# Fitting a nanobody to pyruvate carboxylase subunit B

Target sequence: MKLKDEIIKALEDFFRSAKDYRRVQWELDNIIYPYIGNYIANGYLTKEEGKEIFEFCEKKLKELKNQGVQPSSS

Starting nanobody (VHH): EVQLVESGGGLVQPGGSLTLSCAASGFTFTFAPMAWYRQAPGKKRELVAGILFNRPIAYDDSVKGRFTISRDNAKNSVYLQMNSLRAEDTAVYYCARDQNGRFRPEDDVWGQGTLVTVSS

Predicted complex (target, then binder):
């Protein structure tokens, strides 16, 4: 299985358990996207593979925003 | 807040084995490259092993075949299995979160370290 596919599988689980759009957006912008960018820069992913991952994340983020996902207070 | 806590260091005879552990908290662990460094007295801190996602990608030449880096993403933990230990492996061992995937010590977040002493 390619590294890209393993990463997308992990991201599916990340988005599936998402509870707060703003926290998800923050993690993408400050944690996940920088690491994916570094994977590309160091040759662990191709630019095309990175683009696929970014596009997957942006689509999922937009879906969360449009659904207005907010967790209930526990 | 990001925290890295090493454990498992100790005194061991040459030819012996130790397993170092590093518990991580306060950040998204799975995607962060992780590393073990070591620093002997009077020497620079040097990379021992690095791991990207679930793939070991770097070992210092002096430890290849003897040390194995691994991680357990469900436990937010990184491990260093050290076998066939030698006196020159004596050092403080540090777990680090690599900031940019290049395994360079100047930008990493560090634990407090765990002492490994290899002595007859």
């Amino acid at each position: 299985m390619k590294l890209k596919d393993e990463i997308i599988k992990a991201l599916e689980d990340f988005f599936r358990s998402a509870k707060d759009y703003r926290r998800v957006q923050w993690e993408l912008d400050n944690i996940i996207y920088p690491y994916i960018g570094n994977y590309i820069a160091n040759g662990y992913l191709t630019k095309e593979e990175g683009k696929e991952i970014f596009e997957f994340c942006e689509k999922k983020l937009k879906e969360l925003k449009n659904q207005g996902v907010q967790p209930s207070s526990s | 807040e990001v925290q890295l806590v090493e454990s498992g260091g100790g005194l061991v005879q040459p030819g012996g084995s130790l397993t170092l552990s590093c518990a991580a908290s306060g950040f998204t662990f799975t995607f962060a490259p992780m590393a073990w460094y070591r620093q002997a007295p009077g020497k620079k801190r040097e990379l021992v092993a690095g791991i990207l996602f679930n793939r070991p990608i770097a070992y210092d030449d002096s430890v290849k075949g003897r040390f194995t880096i691994s991680r357990d993403n469900a436990k937010n933990s990184v491990y260093l299995q050290m076998n066939s230990l030698r006196a020159e492996d004596t050092a403080v061992y540090y777990c680090a979160r690599d900031q940019n995937g290049r395994f360079r010590p100047e930008d990493d977040v560090w634990g407090q370290g765990t002492l490994v002493t290899v002595s007859s």

The target is pyruvate carboxylase subunit B from Archaeoglobales, possibly a single domain of it. Residues are numbered sequentially along each chain, not by an antibody scheme.

The site is mostly helical. In the binder's CDR1 loop, F31 rests against target L11, I32 and Y35, with a backbone hydrogen bond to Y39. In CDR2, L52, F53 and I57 cover target L3, E6, I7, Y39 and Y44, while CDR3 makes backbone hydrogen bonds to target N38 and N42.

All structures and binding outcomes here are computed, not measured. Each variant makes swaps in the incumbent, the best binder so far, and is compared with it.

## The aromatic contacts of CDR1 and CDR2

Problem: If we introduce T28->R + P33->I + F53->G, should we expect the binder to improve?

Solution: No, expect a decline. In the incumbent, T28 lies against target I31, P33 against target Y35, and F53 against target L3, E6 and I7. The variant cannot be placed reliably. Losing the F53 ring is a plausible cause, but the three swaps are not separated.

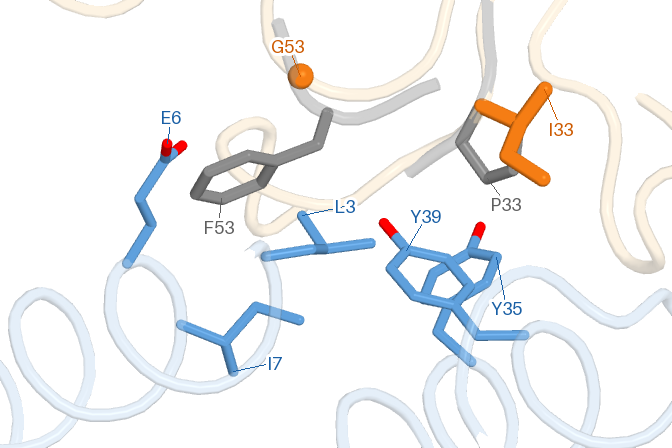
F53->G and P33->I overlaid on the incumbent's pose, with old side chains gray, new ones orange, and target L3, E6, I7, Y35 and Y39 blue. Only one of the repeated predictions is pictured each time, with dashes for its possible hydrogen bonds; only those that persist from model to model count as bonds in the text.

Problem: Does P33->F + F53->K make this a better binder?

Solution: No, it is predicted to be worse, and no dependable binding arrangement emerges. A bulky ring replaces the compact proline beside target Y35, and a charged lysine replaces the ring covering target L3 and I7. Either could disturb the hydrophobic fit.

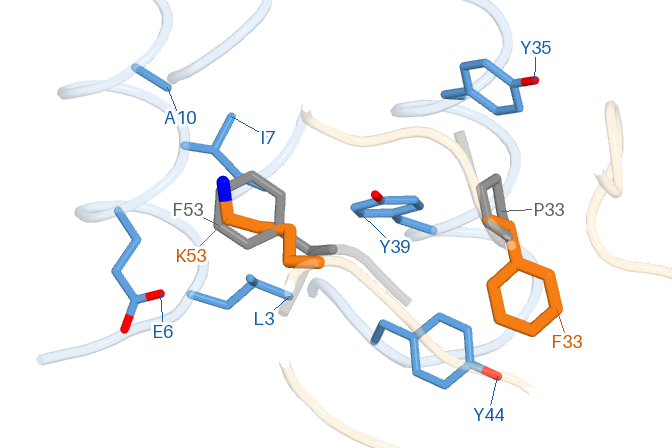
F53->K and P33->F overlaid on the incumbent's pose, near target L3, I7, Y35 and Y39.

Problem: Judge the F31->V + L52->Y variant: does predicted binding drop?

Solution: Yes, it drops. Valine probably cannot fill the space F31 occupies among target L11, I32 and Y35, while tyrosine may crowd target Y39 and Y44, where the binder's L52 sits. The variant's placement is too uncertain to confirm either idea.

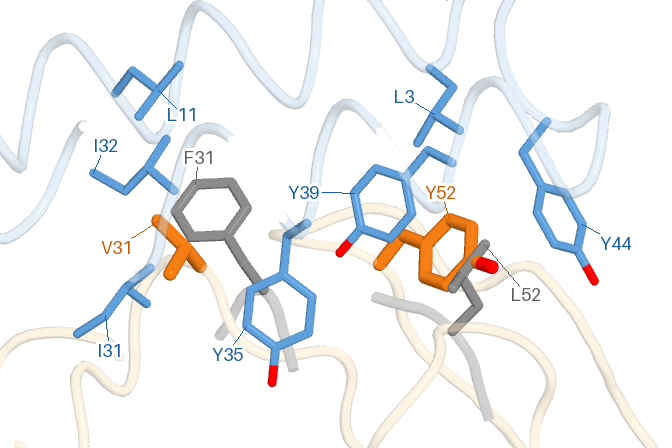
F31->V and L52->Y with target L11, I32, Y35, Y39 and Y44.

Problem: What is the expected affinity change for F31->L + L52->G + R102->E?

Solution: A decrease, again without a trustworthy model of the complex. Leucine lacks the broad, flat face of F31, and glycine removes the side chain that meets target Y39 and Y44. Binder R102 only grazes target N42, so lost packing seems a likelier cause than the charge reversal.

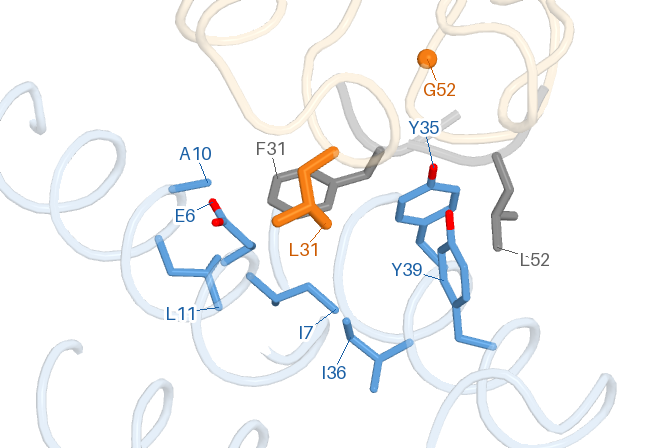
F31->L and L52->G with target I7, A10, L11, Y35 and Y39.

Problem: If we introduce P33->L + F53->G, should we expect an improvement?

Solution: No, expect a decline. Leucine replaces the rigid proline next to target Y35, and glycine leaves no side chain to cover target L3 and I7. The new contacts cannot be read with confidence, but both variants carrying F53->G fare badly, which adds to the suspicion that this patch needs covering.

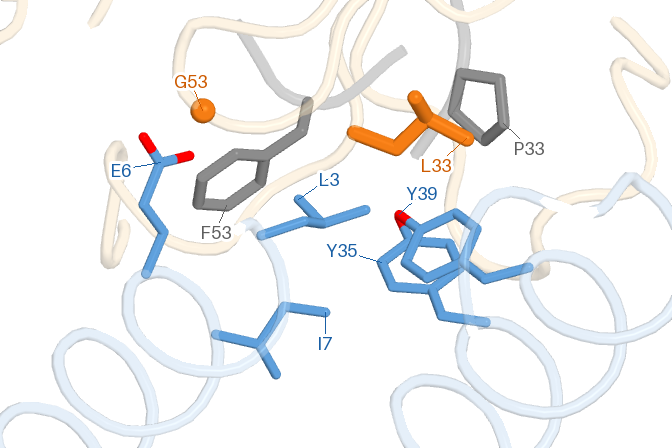
F53->G and P33->L with target L3, E6, I7, Y35 and Y39.

## CDR3 and the hydrophobic patches

Problem: Does R97->M + N100->L make this a better binder?

Solution: No, the prediction is about the same, so the starting design stays. Binder position 97 skims target Y35 with either side chain. Position 100 gives up its backbone hydrogen bond to target N38 and only brushes N38 and N42, suggesting that this bond is dispensable.

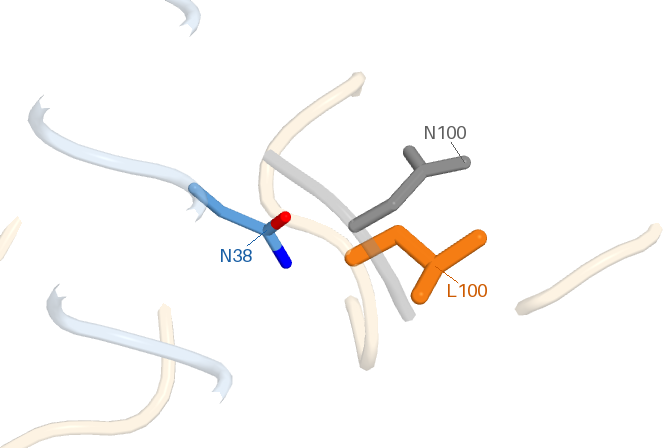
N100->L beside target N38.

Problem: Judge F31->I + I57->V + D98->I: does modelled binding drop?

Solution: Yes, it drops, and the variant finds no convincing position on the target. Two swaps shrink packing side chains: F31 against target L11, I32 and Y35, and I57 against target Y44. Binder D98 hardly reaches target Y35. This is another loss with an aliphatic residue at binder position 31, which points toward a need for the ring.

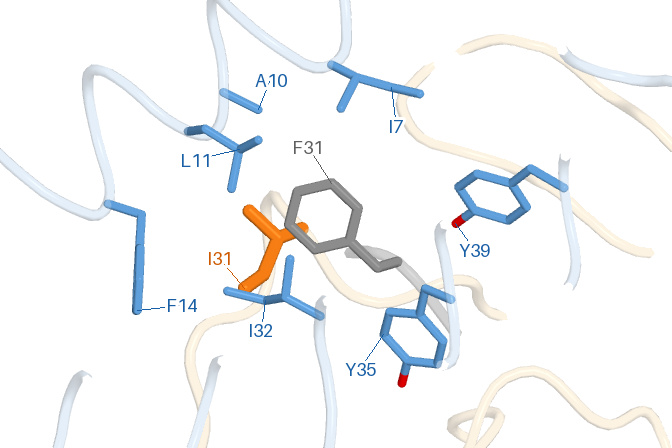
F31->I among target A10, L11, F14, I32, Y35 and Y39.

Problem: What affinity change should we expect from F53->L + N100->L + G101->D?

Solution: None to speak of. Binder L53 keeps target I7 but lets go of L3 and E6, while F31 picks up target A10 and L52 picks up target L3. In CDR3, backbone hydrogen bonds to target N38 and N42 disappear, though L100 now leans on the latter. The new packing may offset these losses.

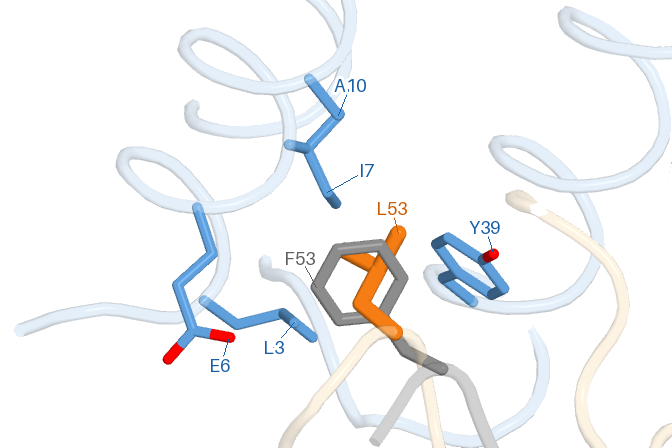
F53->L with target L3, E6, I7, A10 and Y39.

Problem: If we introduce F53->L + I57->L + R97->M, should the binder improve?

Solution: No, expect no meaningful change. Binder L53 again holds only target I7, and F31 again gains target A10. L57 preserves the contact with target Y44, and M97 makes no lasting contact. Position 53 appears to tolerate a smaller side chain that is still hydrophobic.

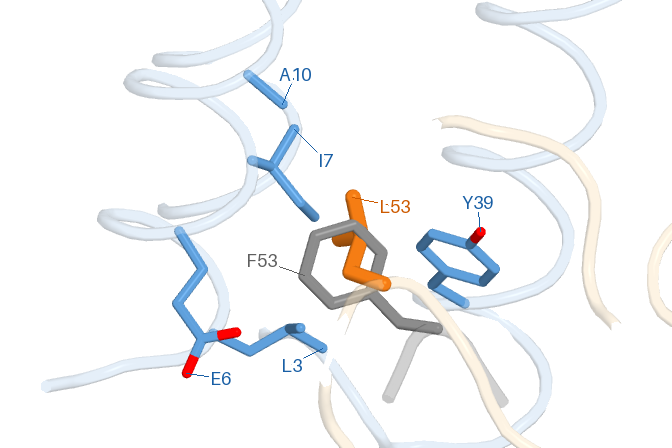
F53->L beside target L3, E6, I7, A10 and Y39.

Problem: Does T28->I + A32->I + R55->F make a better binder?

Solution: No, it is predicted to be no different. Binder I28 adds target E27 to its contact with target I31, and binder I32 stays on target Y35. Position 55 trades a salt bridge with target E6 for packing along K2, L3 and E6. Neighbouring contacts shift both ways, with binder F31 gaining target A10 but losing Y35, so the changes may cancel.

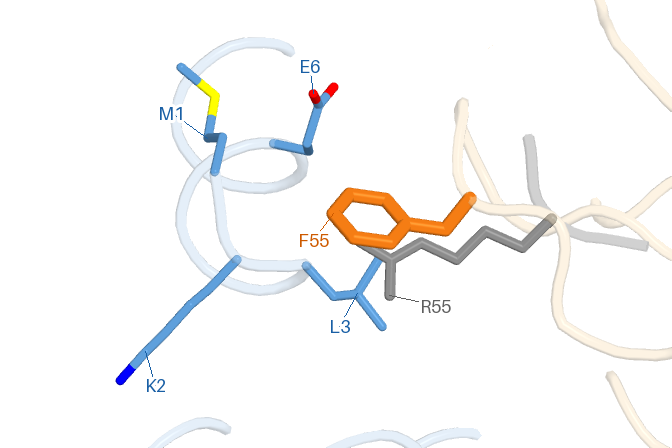
R55->F with target M1, K2, L3 and E6.

## The CDR1 edge

Problem: Judge T28->N + T30->V + Q99->H: does predicted binding drop?

Solution: No, it climbs, and this variant becomes the incumbent. Binder N28 keeps target I31 and adds a hydrogen bond to target E27, whose carboxylate suits an amide donor. V30 just reaches target A10, and H99 remains at the fringe of target Y35 and N38. Binder F31, P33 and L52 also gain packing on target A10, Y39 and L3, respectively. The new bond and the closer fit may both contribute.

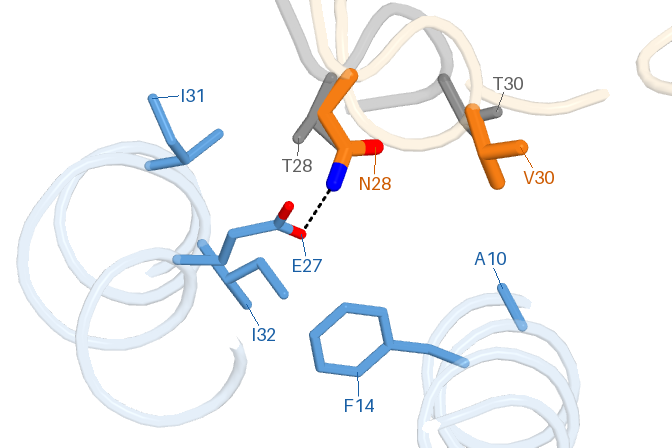
T28->N and T30->V with target A10, F14, E27, I31 and I32.

Problem: What is the expected affinity change for N28->R + P33->I?

Solution: An increase, and both swaps carry forward. Binder R28 forms a salt bridge with target E27 in place of the hydrogen bond and lays its long side chain against target F14. V30 settles onto target A10.

These gains apparently outweigh the losses. Binder I33 only grazes target Y44, where proline packs on Y35 and Y39, and backbone hydrogen bonds to target E6 and Y44 vanish. The same R28 and I33 appear in the first variant, so F53->G looks like the culprit there, although the backgrounds differ.

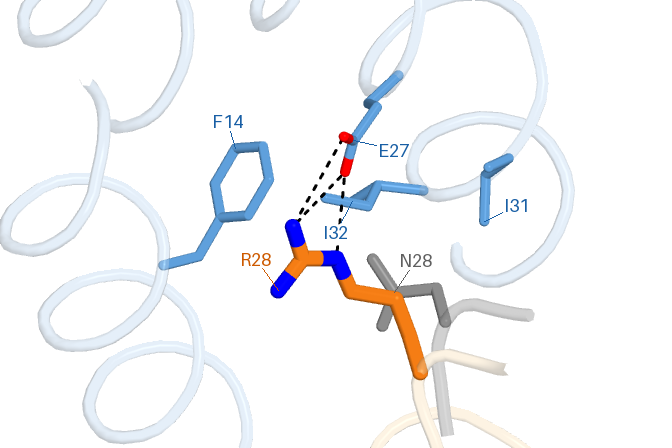
N28->R with target F14, E27, I31 and I32.

## The CDR2 flank and the other loops

Problem: If we introduce A58->K + D107->Y, should we expect the binder to improve?

Solution: Yes, improvement is expected, and this becomes the incumbent. Neither position makes steady contact with the target before or after, so the contacts do not explain the gain.

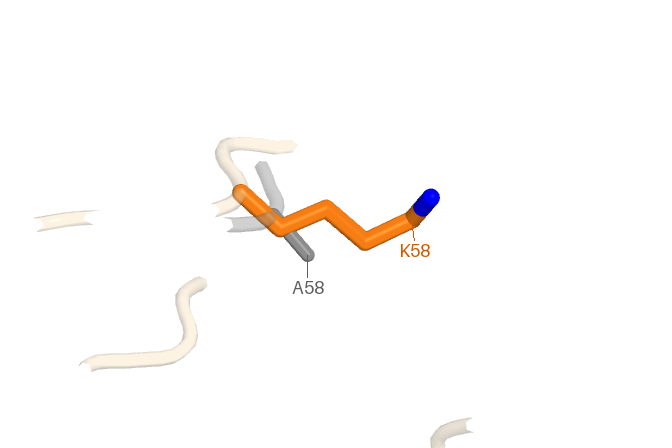
A58->K, with no target residue close enough to be drawn.

Problem: Does I57->L + F103->G + D108->S make this a better binder?

Solution: Yes, it is predicted to, and all three swaps are kept. Binder L57 lies against target Y44 just as isoleucine does, G103 drops a faint contact with that tyrosine, and position 108 stays clear of the target. The backbone hydrogen bond of binder N100 moves from target N42 to Y44. Glycine may let CDR3 settle differently, but no single swap can take the credit.

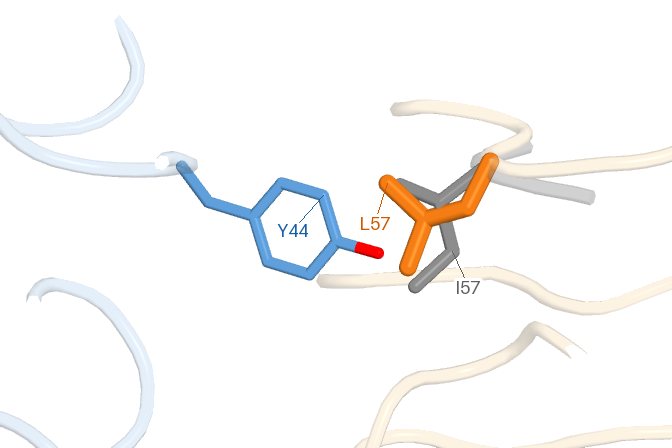
I57->L beside target Y44.

Problem: Judge R28->K + I33->L + L57->A: does computed binding drop?

Solution: Yes, it drops sharply, and the incumbent stays. Binder K28 retains target F14 and the salt bridge to E27, but loses the target I31 contact that R28 makes in this incumbent. I33, now resting on target Y39, becomes a leucine that only skims Y35, and A57 scarcely reaches target Y44. Binder F53 also loses target E6 and A10, and H99 loses its backbone hydrogen bond to target N38. Keeping the charge pair seems insufficient when so much else loosens.

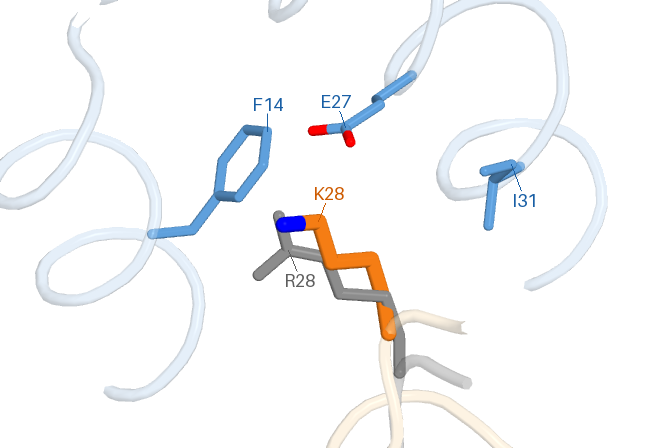
R28->K with target F14, E27 and I31.

Problem: What is the expected affinity change for F31->V + L57->V?

Solution: A large decrease, with no reliable placement on the target. The incumbent's F31 contacts target A10, L11, I32 and Y35, and its L57 contacts target Y44. Valine is hydrophobic, but probably too short for one or both jobs.

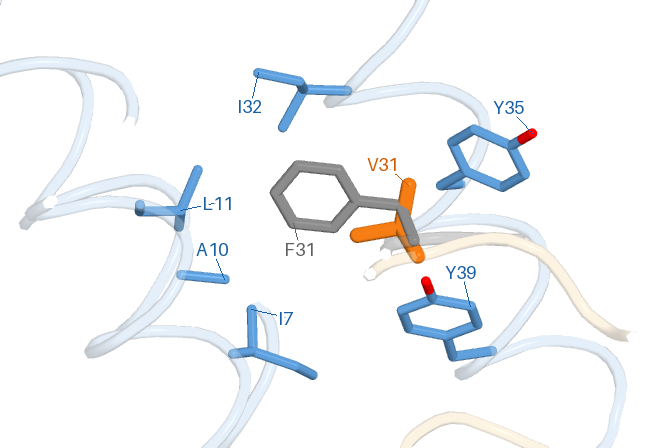
F31->V overlaid on the incumbent's pose, among target I7, A10, L11, I32, Y35 and Y39.

## The whole interface

The best design, predicted to be far better than the start, carries T28->R + T30->V + P33->I + I57->L + A58->K + Q99->H + F103->G + D107->Y + D108->S.

Final sequence: EVQLVESGGGLVQPGGSLTLSCAASGFRFVFAIMAWYRQAPGKKRELVAGILFNRPLKYDDSVKGRFTISRDNAKNSVYLQMNSLRAEDTAVYYCARDHNGRGRPEYSVWGQGTLVTVSS

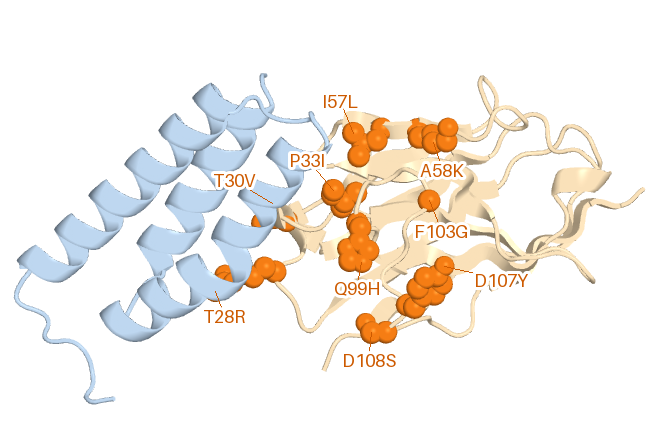
The final complex, with the target pale blue, the binder pale orange, and side chains that differ from the start as orange spheres.

The predictions favor a well-filled hydrophobic centre. That means phenylalanine at binder position 31, against target A10, L11, I32 and Y35, and leucine at 52, against target L3, Y39 and Y44. Every variant that changes either fares worse, though always alongside other swaps. Position 53 suits a sizeable hydrophobic side chain over target I7: the best design keeps phenylalanine, and leucine appears tolerable.

Around that centre, they favor arginine at binder position 28, pairing with target E27 while packing on F14 and I31. Aliphatic residues complete the fit: valine at 30 on target A10, isoleucine at 33 on target Y39, and leucine or isoleucine at 57 on target Y44. CDR3 contributes mainly backbone hydrogen bonds and accepts more varied side chains.

The predictions argue against smaller aliphatic residues at binder position 31, glycine or tyrosine at 52, glycine or lysine at 53, and alanine or valine at 57. On this surface, a side chain appears to need the right reach and shape as well as the right chemistry.